Student: The target is a DUF736 domain-containing protein from Sphingomonadaceae.

Target sequence: MQIGRFREVGSGYAGRLQTLALDVPLRLVPAQPGKEKAPDWRVHLDDNGDGPEIGSGWTHERDGGGSFIALQIDCPTLARPLRANLVPARGEADAHVLLWSRPARSKRGE

Starting minibinder: DDEEELEELEKLLQAAFDIMLDLNDMLDDIERRIMRGGAPSEDIIRQYNALQEAFDQTFDYIWDLFDAMMENDD

The predicted pose of the binder on its target:
């Protein structure tokens, strides 16, 4: 399921998370270099460029070119972390789509 | 050892990502056929549901691999 659409903006991404209950602008900005498990991206609510950080992203490169970004978004209003994959949009340069599926209930515990 | 295991997990993740993209493209194509064809046949509905289930399973697998990679470094 596509739950958002993003485009490359500067050194990062900007777009919207769109679900039945949510229609919010988000921005991905480069994270400071860290340990090998550290996020490559910080996810912000994009409120006039000064929104709170609500998540993290990790880039995974592909041998055939292109990459995807694993996103984890969590904040006090979410019942559980939102996990989605930001992937290149078919047939449109610099555009990416956010793909999501409902996780299996038994695998997530609650 | 850990470095060799991480390399294998990354290969599996790349393959799973490619499968998810192919499944998403196939879902997009079959959704367009459904919209153009009026009432869809039972075969088309079964194919759509099978592709959706495969996408869901691949998505879960990707995140299982991600979790395994995050635990293997330490």
């Amino acid at each position: 399921m596509q739950i958002g659409r993003f485009r490359e903006v500067g050194s990062g991404y900007a777009g919207r998370l769109q679900t039945l209950a949510l229609d919010v602008p988000l921005r991905l900005v480069p994270a400071q270099p860290g340990k090998e498990k550290a996020p490559d991206w910080r996810v912000h609510l994009d409120d006039n460029g000064d929104g709170p950080e609500i998540g993290s992203g990790w880039t995974h490169e592909r041998d055939g070119g292109g990459s995807f970004i694993a996103l984890q978004i969590d904040c006090p209003t979410l019942a559980r972390p939102l996990r989605a994959n930001l992937v290149p949009a078919r047939g449109e340069a610099d555009a990416h789509v956010l793909l999501w599926s409902r996780p299996a209930r038994s695998k997530r515990g609650e | 050892d850990d470095e060799e295991e991480l390399e294998e997990l990354e290969k599996l993740l790349q393959a799973a990502f490619d499968i998810m993209l192919d499944l998403n493209d196939m879902l997009d194509d079959i959704e367009r056929r459904i919209m153009r064809g009026g009432a869809p046949s039972e075969d088309i509905i079964r194919q759509y549901n099978a592709l959706q289930e495969a996408f869901d399973q691949t998505f879960d697998y990707i995140w299982d691999l991600f979790d395994a990679m995050m635990e293997n470094d330490d």

All structures are computed rather than measured, and every verdict on binding is a prediction drawn from the modelled interface.

Round 1 makes L13→I/F17→H/D25→S/E71→T in the binder. What happens?

Tutor: It ranks about level with the start, which remains the incumbent. In helix 1, I13 rests against target H60 and F68 as leucine does, while H17 keeps target F68 and V87 but loses R62. S25 gives up a salt bridge to target R90, and T71 in helix 2 loses a faint contact with target K37. The contacts don't explain why these losses cost so little.

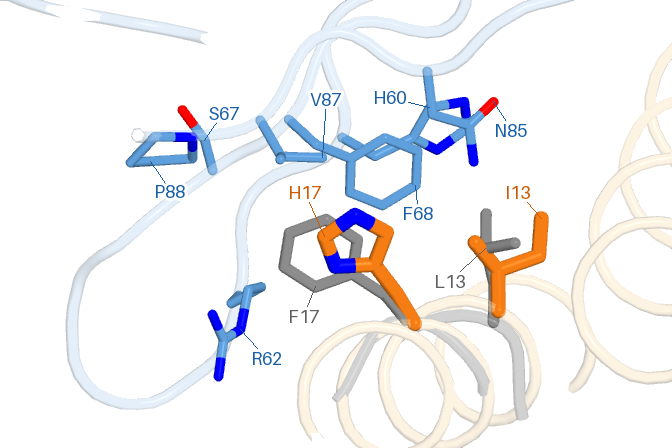
Binder F17→H/L13→I near target H60, R62, F68 and V87, with old side chains gray, new ones orange and target residues blue. Dashes in these pictures mark polar contacts in a single prediction; only those that persist from model to model count as bonds in the text.

Student: Round 2 tries F59→H/D60→N in helix 2. How does it compare?

Tutor: The ranking hardly moves, so the incumbent stays. H59 leaves target A84 but hydrogen-bonds to target N85 and the L99 backbone. N60 shifts its backbone hydrogen bond from target A104 to R102 and lies against P103 and A104. Binder M20 and W63 lose their contacts with target N85, so gains and losses may cancel.

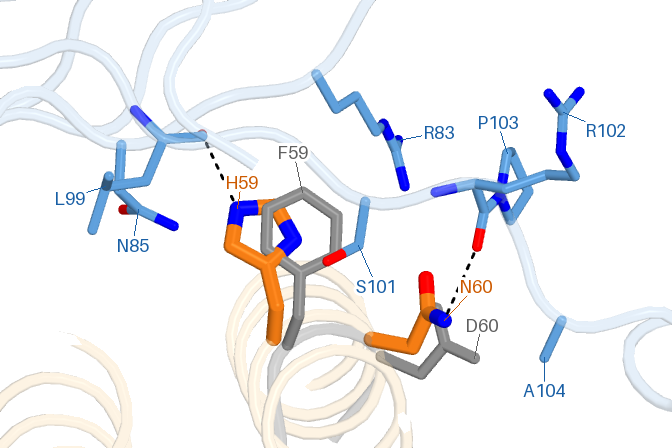
Binder F59→H/D60→N with target N85, L99, S101, R102, P103 and A104.

Student: What about K11→R in round 3?

Tutor: The modelled interface is essentially unchanged, and the substitution is not kept. One positive side chain replaces another in helix 1, and neither makes steady contact with the target.

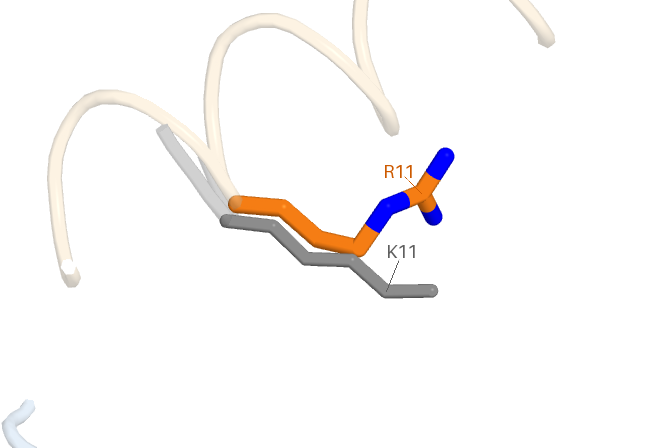
Binder K11→R, with no target residue close enough to draw.

Student: Round 4 combines E10→I/M20→Y/F55→K/M69→S. Where does that rank?

Tutor: Far lower, and the model cannot place this binder reliably, so its new contacts are unknown. In the incumbent, M20 leans on target N85 and F55 on target L99 and S101, while E10 and M69 only graze the surface. Putting a charge beside hydrophobic target L99 could be costly, but no substitution is tested alone.

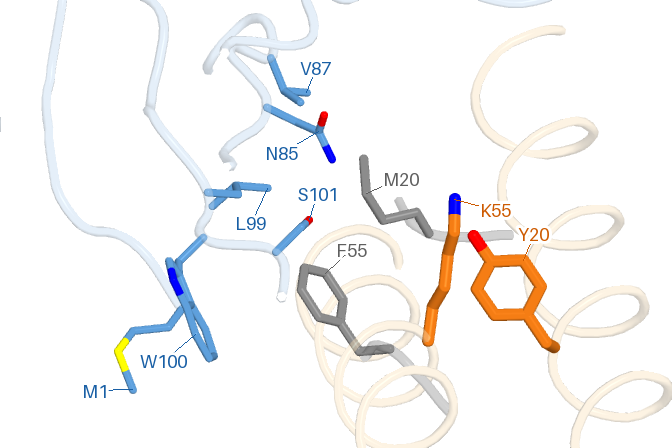
Binder F55→K/M20→Y with target N85, V87, L99 and S101.

Student: And round 5, F59→Y/I62→V?

Tutor: The modelled interface deteriorates. Y59 keeps target W100 and S101 and adds a hydrogen bond to the R83 backbone, but loses A84. Binder position 62 only brushes target N85 either way. Binder M20, F55 and W63 lose packing with target N85, L99 and L71, respectively. Either the added hydroxyl or the smaller valine may unsettle the fit.

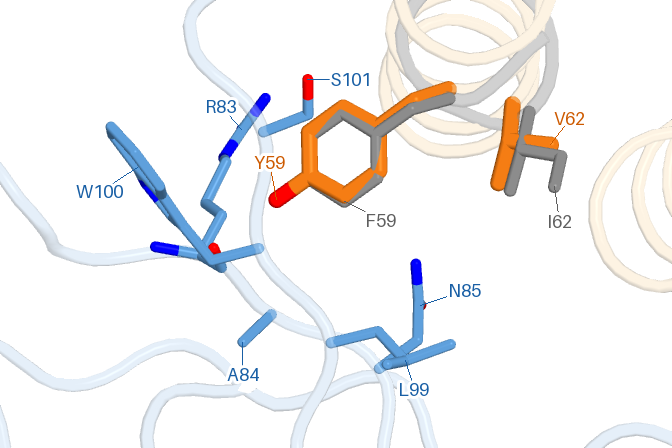
Binder F59→Y/I62→V beside target R83, A84, N85, W100 and S101.

Student: Round 6 brings Q14→V/P40→A. What follows?

Tutor: This design ranks far higher and becomes the incumbent. In helix 1, V14 gives up glutamine's hydrogen bond to the target E61 backbone and only skims that strand. Around it, binder E10, F17 and D18 gain packing against target H60, A70 and F68, respectively. The shorter side chain may let the helix settle closer. Loop position 40 has no steady target contact before or after, though it could contribute indirectly.

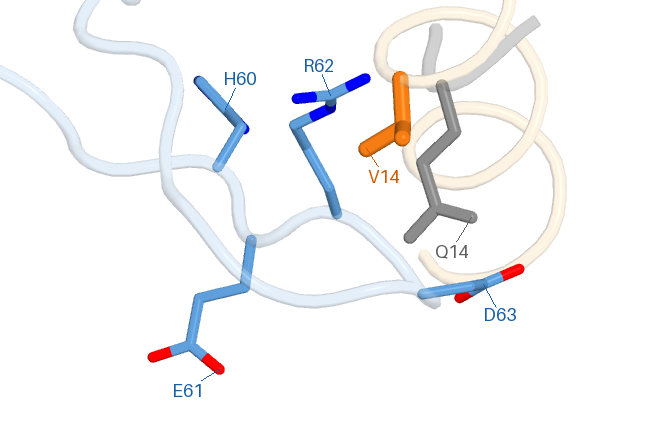
Binder Q14→V next to target H60, E61, R62 and D63.

Student: How does V14→N/F55→L/F66→V/M69→E fare in round 7?

Tutor: The modelled interface deteriorates sharply. N14 restores the bond to the target E61 backbone. In helix 2, L55 loses phenylalanine's snug fit with target L99 and S101, and V66 loses the fit with target W58 and A70. Binder position 69 stays marginal. Shrinking two aromatic side chains plausibly leaves gaps, although the other substitutions may share the cost.

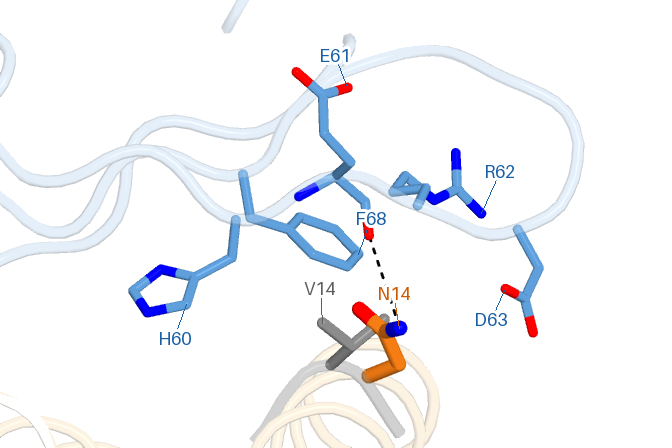
Binder V14→N near target H60, E61, R62 and F68.

Student: Round 8 is E10→D/D64→E. What is the result?

Tutor: It ranks lower. The shorter D10 still hydrogen-bonds to target H60 but no longer lies against it, and the longer E64 loses a salt bridge to target K107. Binder F17 also leaves target A70, and binder F59 leaves target N85. Both charges are preserved, so side-chain length seems to matter at one or both positions.

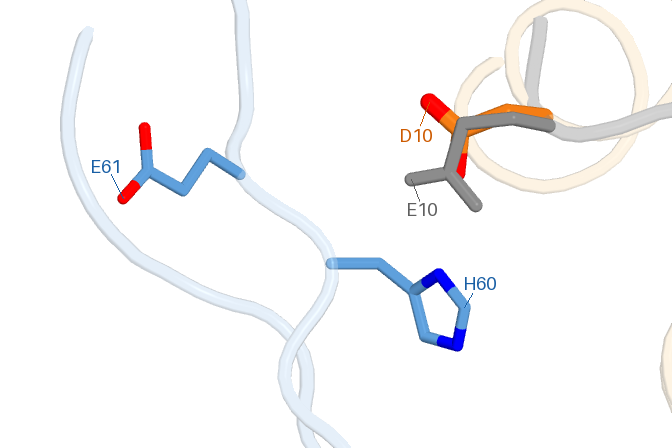
Binder E10→D with target H60 and E61.

Student: What does N72→V do in round 9?

Tutor: The modelled interface improves, and V72 joins V14 and A40 in the incumbent. N72, in the binder's tail, has no steady partner, whereas V72 hydrogen-bonds through its backbone to target K37. Valine's side chain cannot form that bond, so it may help by favoring a suitable tail conformation.

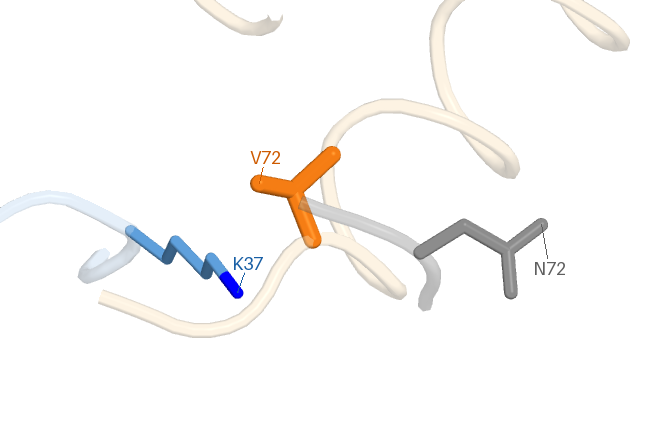
Binder N72→V beside target K37.

Student: Round 10 makes E10→S/F17→K/D18→M/D64→Q. How does it do?

Tutor: It ranks far below the incumbent. S10 loses target H60. Binder F17 covers target F68, A70, N85 and V87; K17 keeps only F68 of these and turns toward H60. M18 forfeits the salt bridge to target R62. Binder position 64 has no steady contact in either design. Uncovering a largely nonpolar patch and removing a charge pair are both plausible costs.

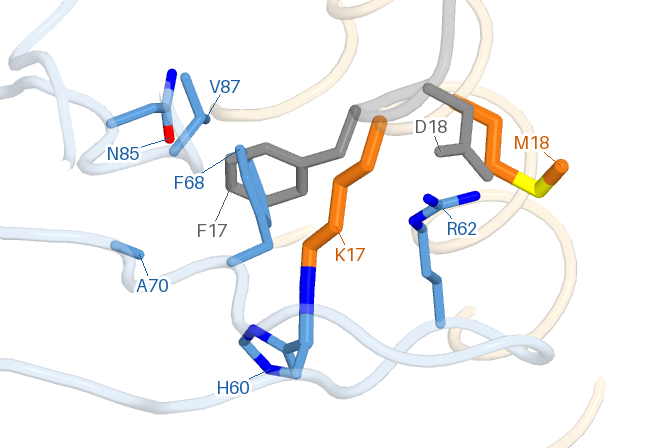
Binder F17→K/D18→M among target H60, R62, F68, A70, N85 and V87.

Student: And L13→H/N24→F in round 11?

Tutor: The modelled interface deteriorates greatly. H13 stays against target H60 and adds a hydrogen bond, while F24 keeps target L99 and adds Q2. Despite these and other gains, binder F17, M20 and F59 lose target A70, L99 and N85, respectively. The binder may sit less well overall, but this pair cannot show which substitution is responsible.

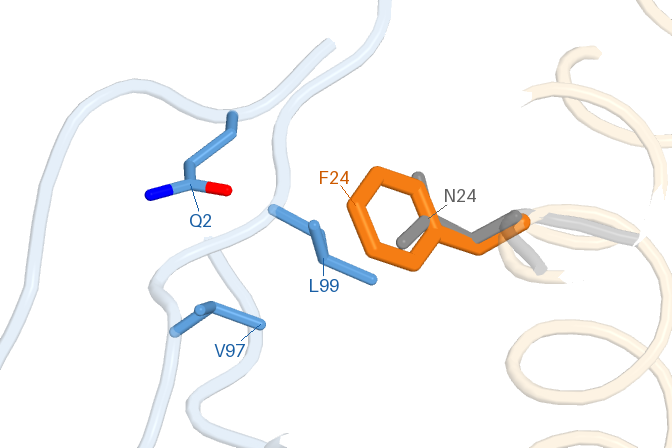
Binder N24→F with target Q2, V97 and L99.

Student: Round 12 takes L13→H alone. What happens?

Tutor: It ranks lower, though by less than the pair. H13 touches target F68 as well as H60, but binder E10 loses its hold on H60 and binder F17 loses target A70. Histidine therefore carries a cost of its own, perhaps because its polar ring fits here less well than leucine.

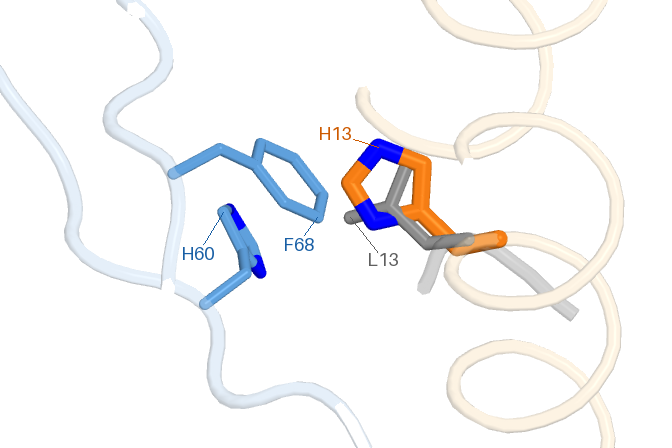
Binder L13→H near target H60 and F68.

Student: Round 13 changes helix 2 with F55→L/D56→L/D64→T/F66→L. Where does it land?

Tutor: Much lower in the ranking. L55 loses target L99 and S101, and L56 trades a hydrogen bond to target S101 for contact with R102 and A104. L66 moves from target W58 and A70 to H60, while binder position 64 remains unpaired. Together with round 7, this suggests that smaller aliphatic groups replace these rings poorly, although neither ring is changed alone.

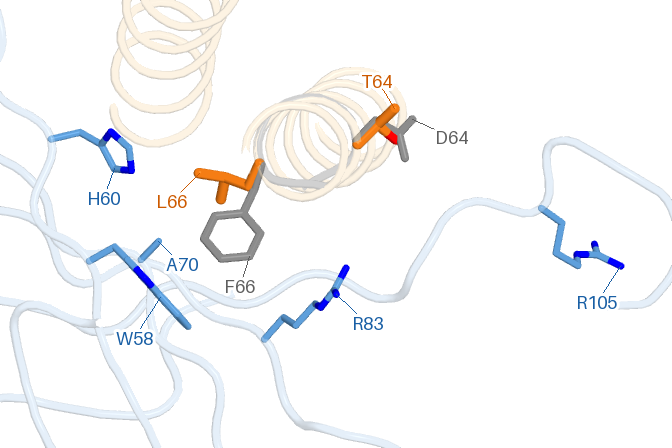
Binder F66→L/D64→T with target W58, H60, A70 and R83.

Student: What comes of F59→H/I62→V in round 14?

Tutor: The modelled interface deteriorates. H59 keeps target W100 and S101, hydrogen-bonding to the latter, but loses A84 and N85. Binder E10, F17 and D18 lose the packing gained in round 6. V62 remains barely in reach of target N85, yet it appears in both lower-ranked designs that alter position 59. Since H59 is tolerated in round 2, the valine may contribute.

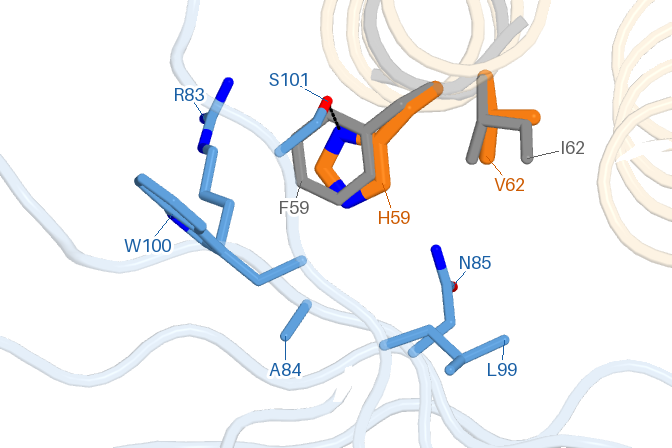
Binder F59→H/I62→V beside target A84, N85, W100 and S101.

Student: Round 15 tries D74→Q in the tail. How does it compare?

Tutor: It ranks about the same and is not kept. D74 sits near the like charge of target E36, which neutral Q74 merely grazes. Relieving that repulsion seems to matter little by itself.

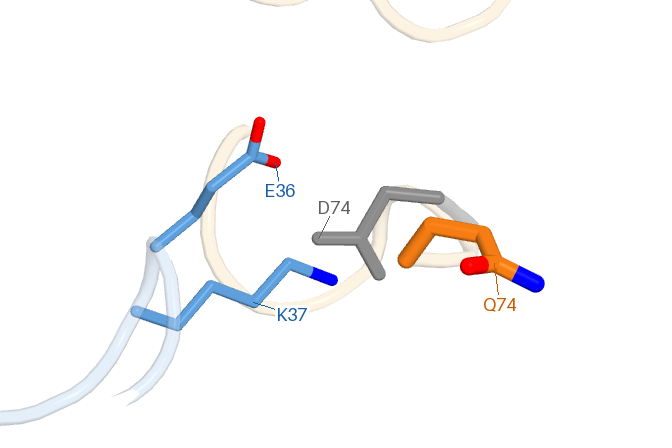
Binder D74→Q near target E36 and K37.

Student: And round 16, L13→V/D29→N/D64→F/D67→E?

Tutor: That design ranks far lower. V13 still meets target H60, E67 preserves the salt bridge to target R83, and F64 finds no steady partner. N29 loses the salt bridge to target R90, and binder F17 exchanges target A70 for H60. Those losses may matter, but they don't clearly account for so large a drop.

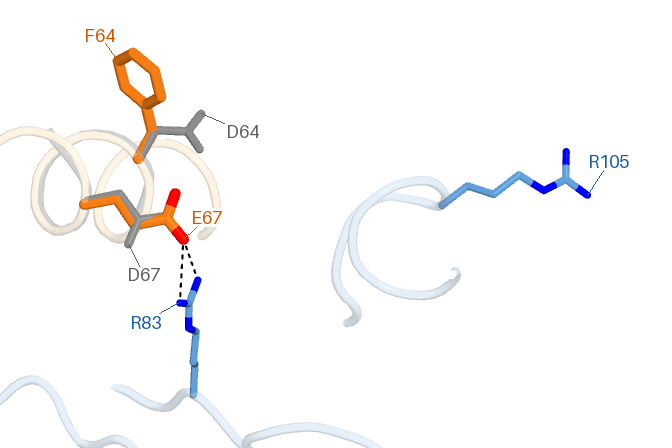
Binder D67→E/D64→F with target R83 and R105.

Student: Round 17 combines N24→F/D25→N/D60→N/D74→Q. What is the outcome?

Tutor: The modelled interface improves, and all four are carried forward. F24 extends from target L99 to Q2 and V97, a partly hydrophobic surface suited to its ring, although binder M20 loses L99. N25 replaces its salt bridge to target R90 with a hydrogen bond, while binder D28 gains a bridge to that arginine. Where D60 only brushes the target loop, N60 nestles against P103 and A104 and bonds to the R102 and A104 backbones, plausibly because an amide can both donate and accept hydrogen bonds. Q74 rests on target K37.

F24, N60 and Q74 each appear earlier without a gain, so context seems to matter and none earns sole credit.

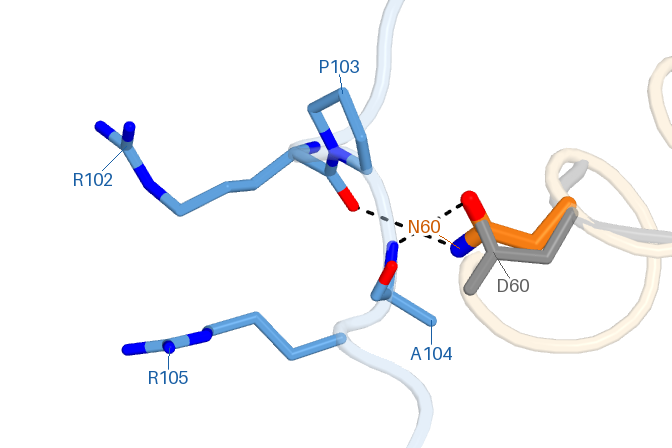
Binder D60→N alongside target R102, P103, A104 and R105.

Student: Which design is best overall?

Tutor: The one from round 17, which carries Q14→V/N24→F/D25→N/P40→A/D60→N/N72→V/D74→Q. It ranks far higher than the start, and its interface is predicted with confidence.

Final sequence: DDEEELEELEKLLVAAFDIMLDLFNMLDDIERRIMRGGAASEDIIRQYNALQEAFDQTFNYIWDLFDAMMEVDQ

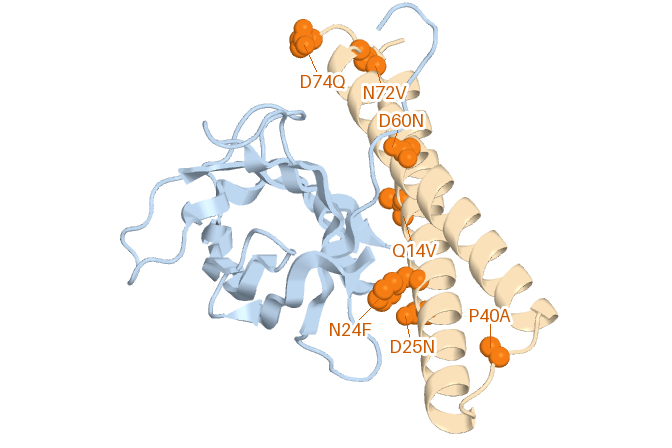
The whole final complex, with the target pale blue, the binder pale orange and side chains that differ from the start as orange spheres.

Student: What does this target want from a binder?

Tutor: The predictions favor large hydrophobic side chains across the target's strands. On helix 1, F17 covers target F68, A70, N85 and V87, supported by binder L13, M20 and L21, while F24 reaches target V97 and L99. On helix 2, F55 and F59 cover target L99 to S101, W63 meets target A70, L71 and R83, and F66 and M70 meet target W58.

Around that core, the favored design pairs acids with target arginines: D18 with R62, D28 and D29 with R90, and D67 with R83. Binder E10, D56 and N60 hydrogen-bond to target H60, S101 and the following loop backbone, respectively. Valine is favored at binder position 72, whose backbone holds target K37, and at position 14 when accompanied by A40.

The predictions disfavor histidine at binder position 13. With less certainty, because the substitutions come in groups, they also argue against lysine at 17 or 55, smaller side chains at 10, 55, 62 or 66, and removing the acids at 18 or 29. An extra hydrogen bond is no guarantee of better predicted binding when the surrounding packing is lost.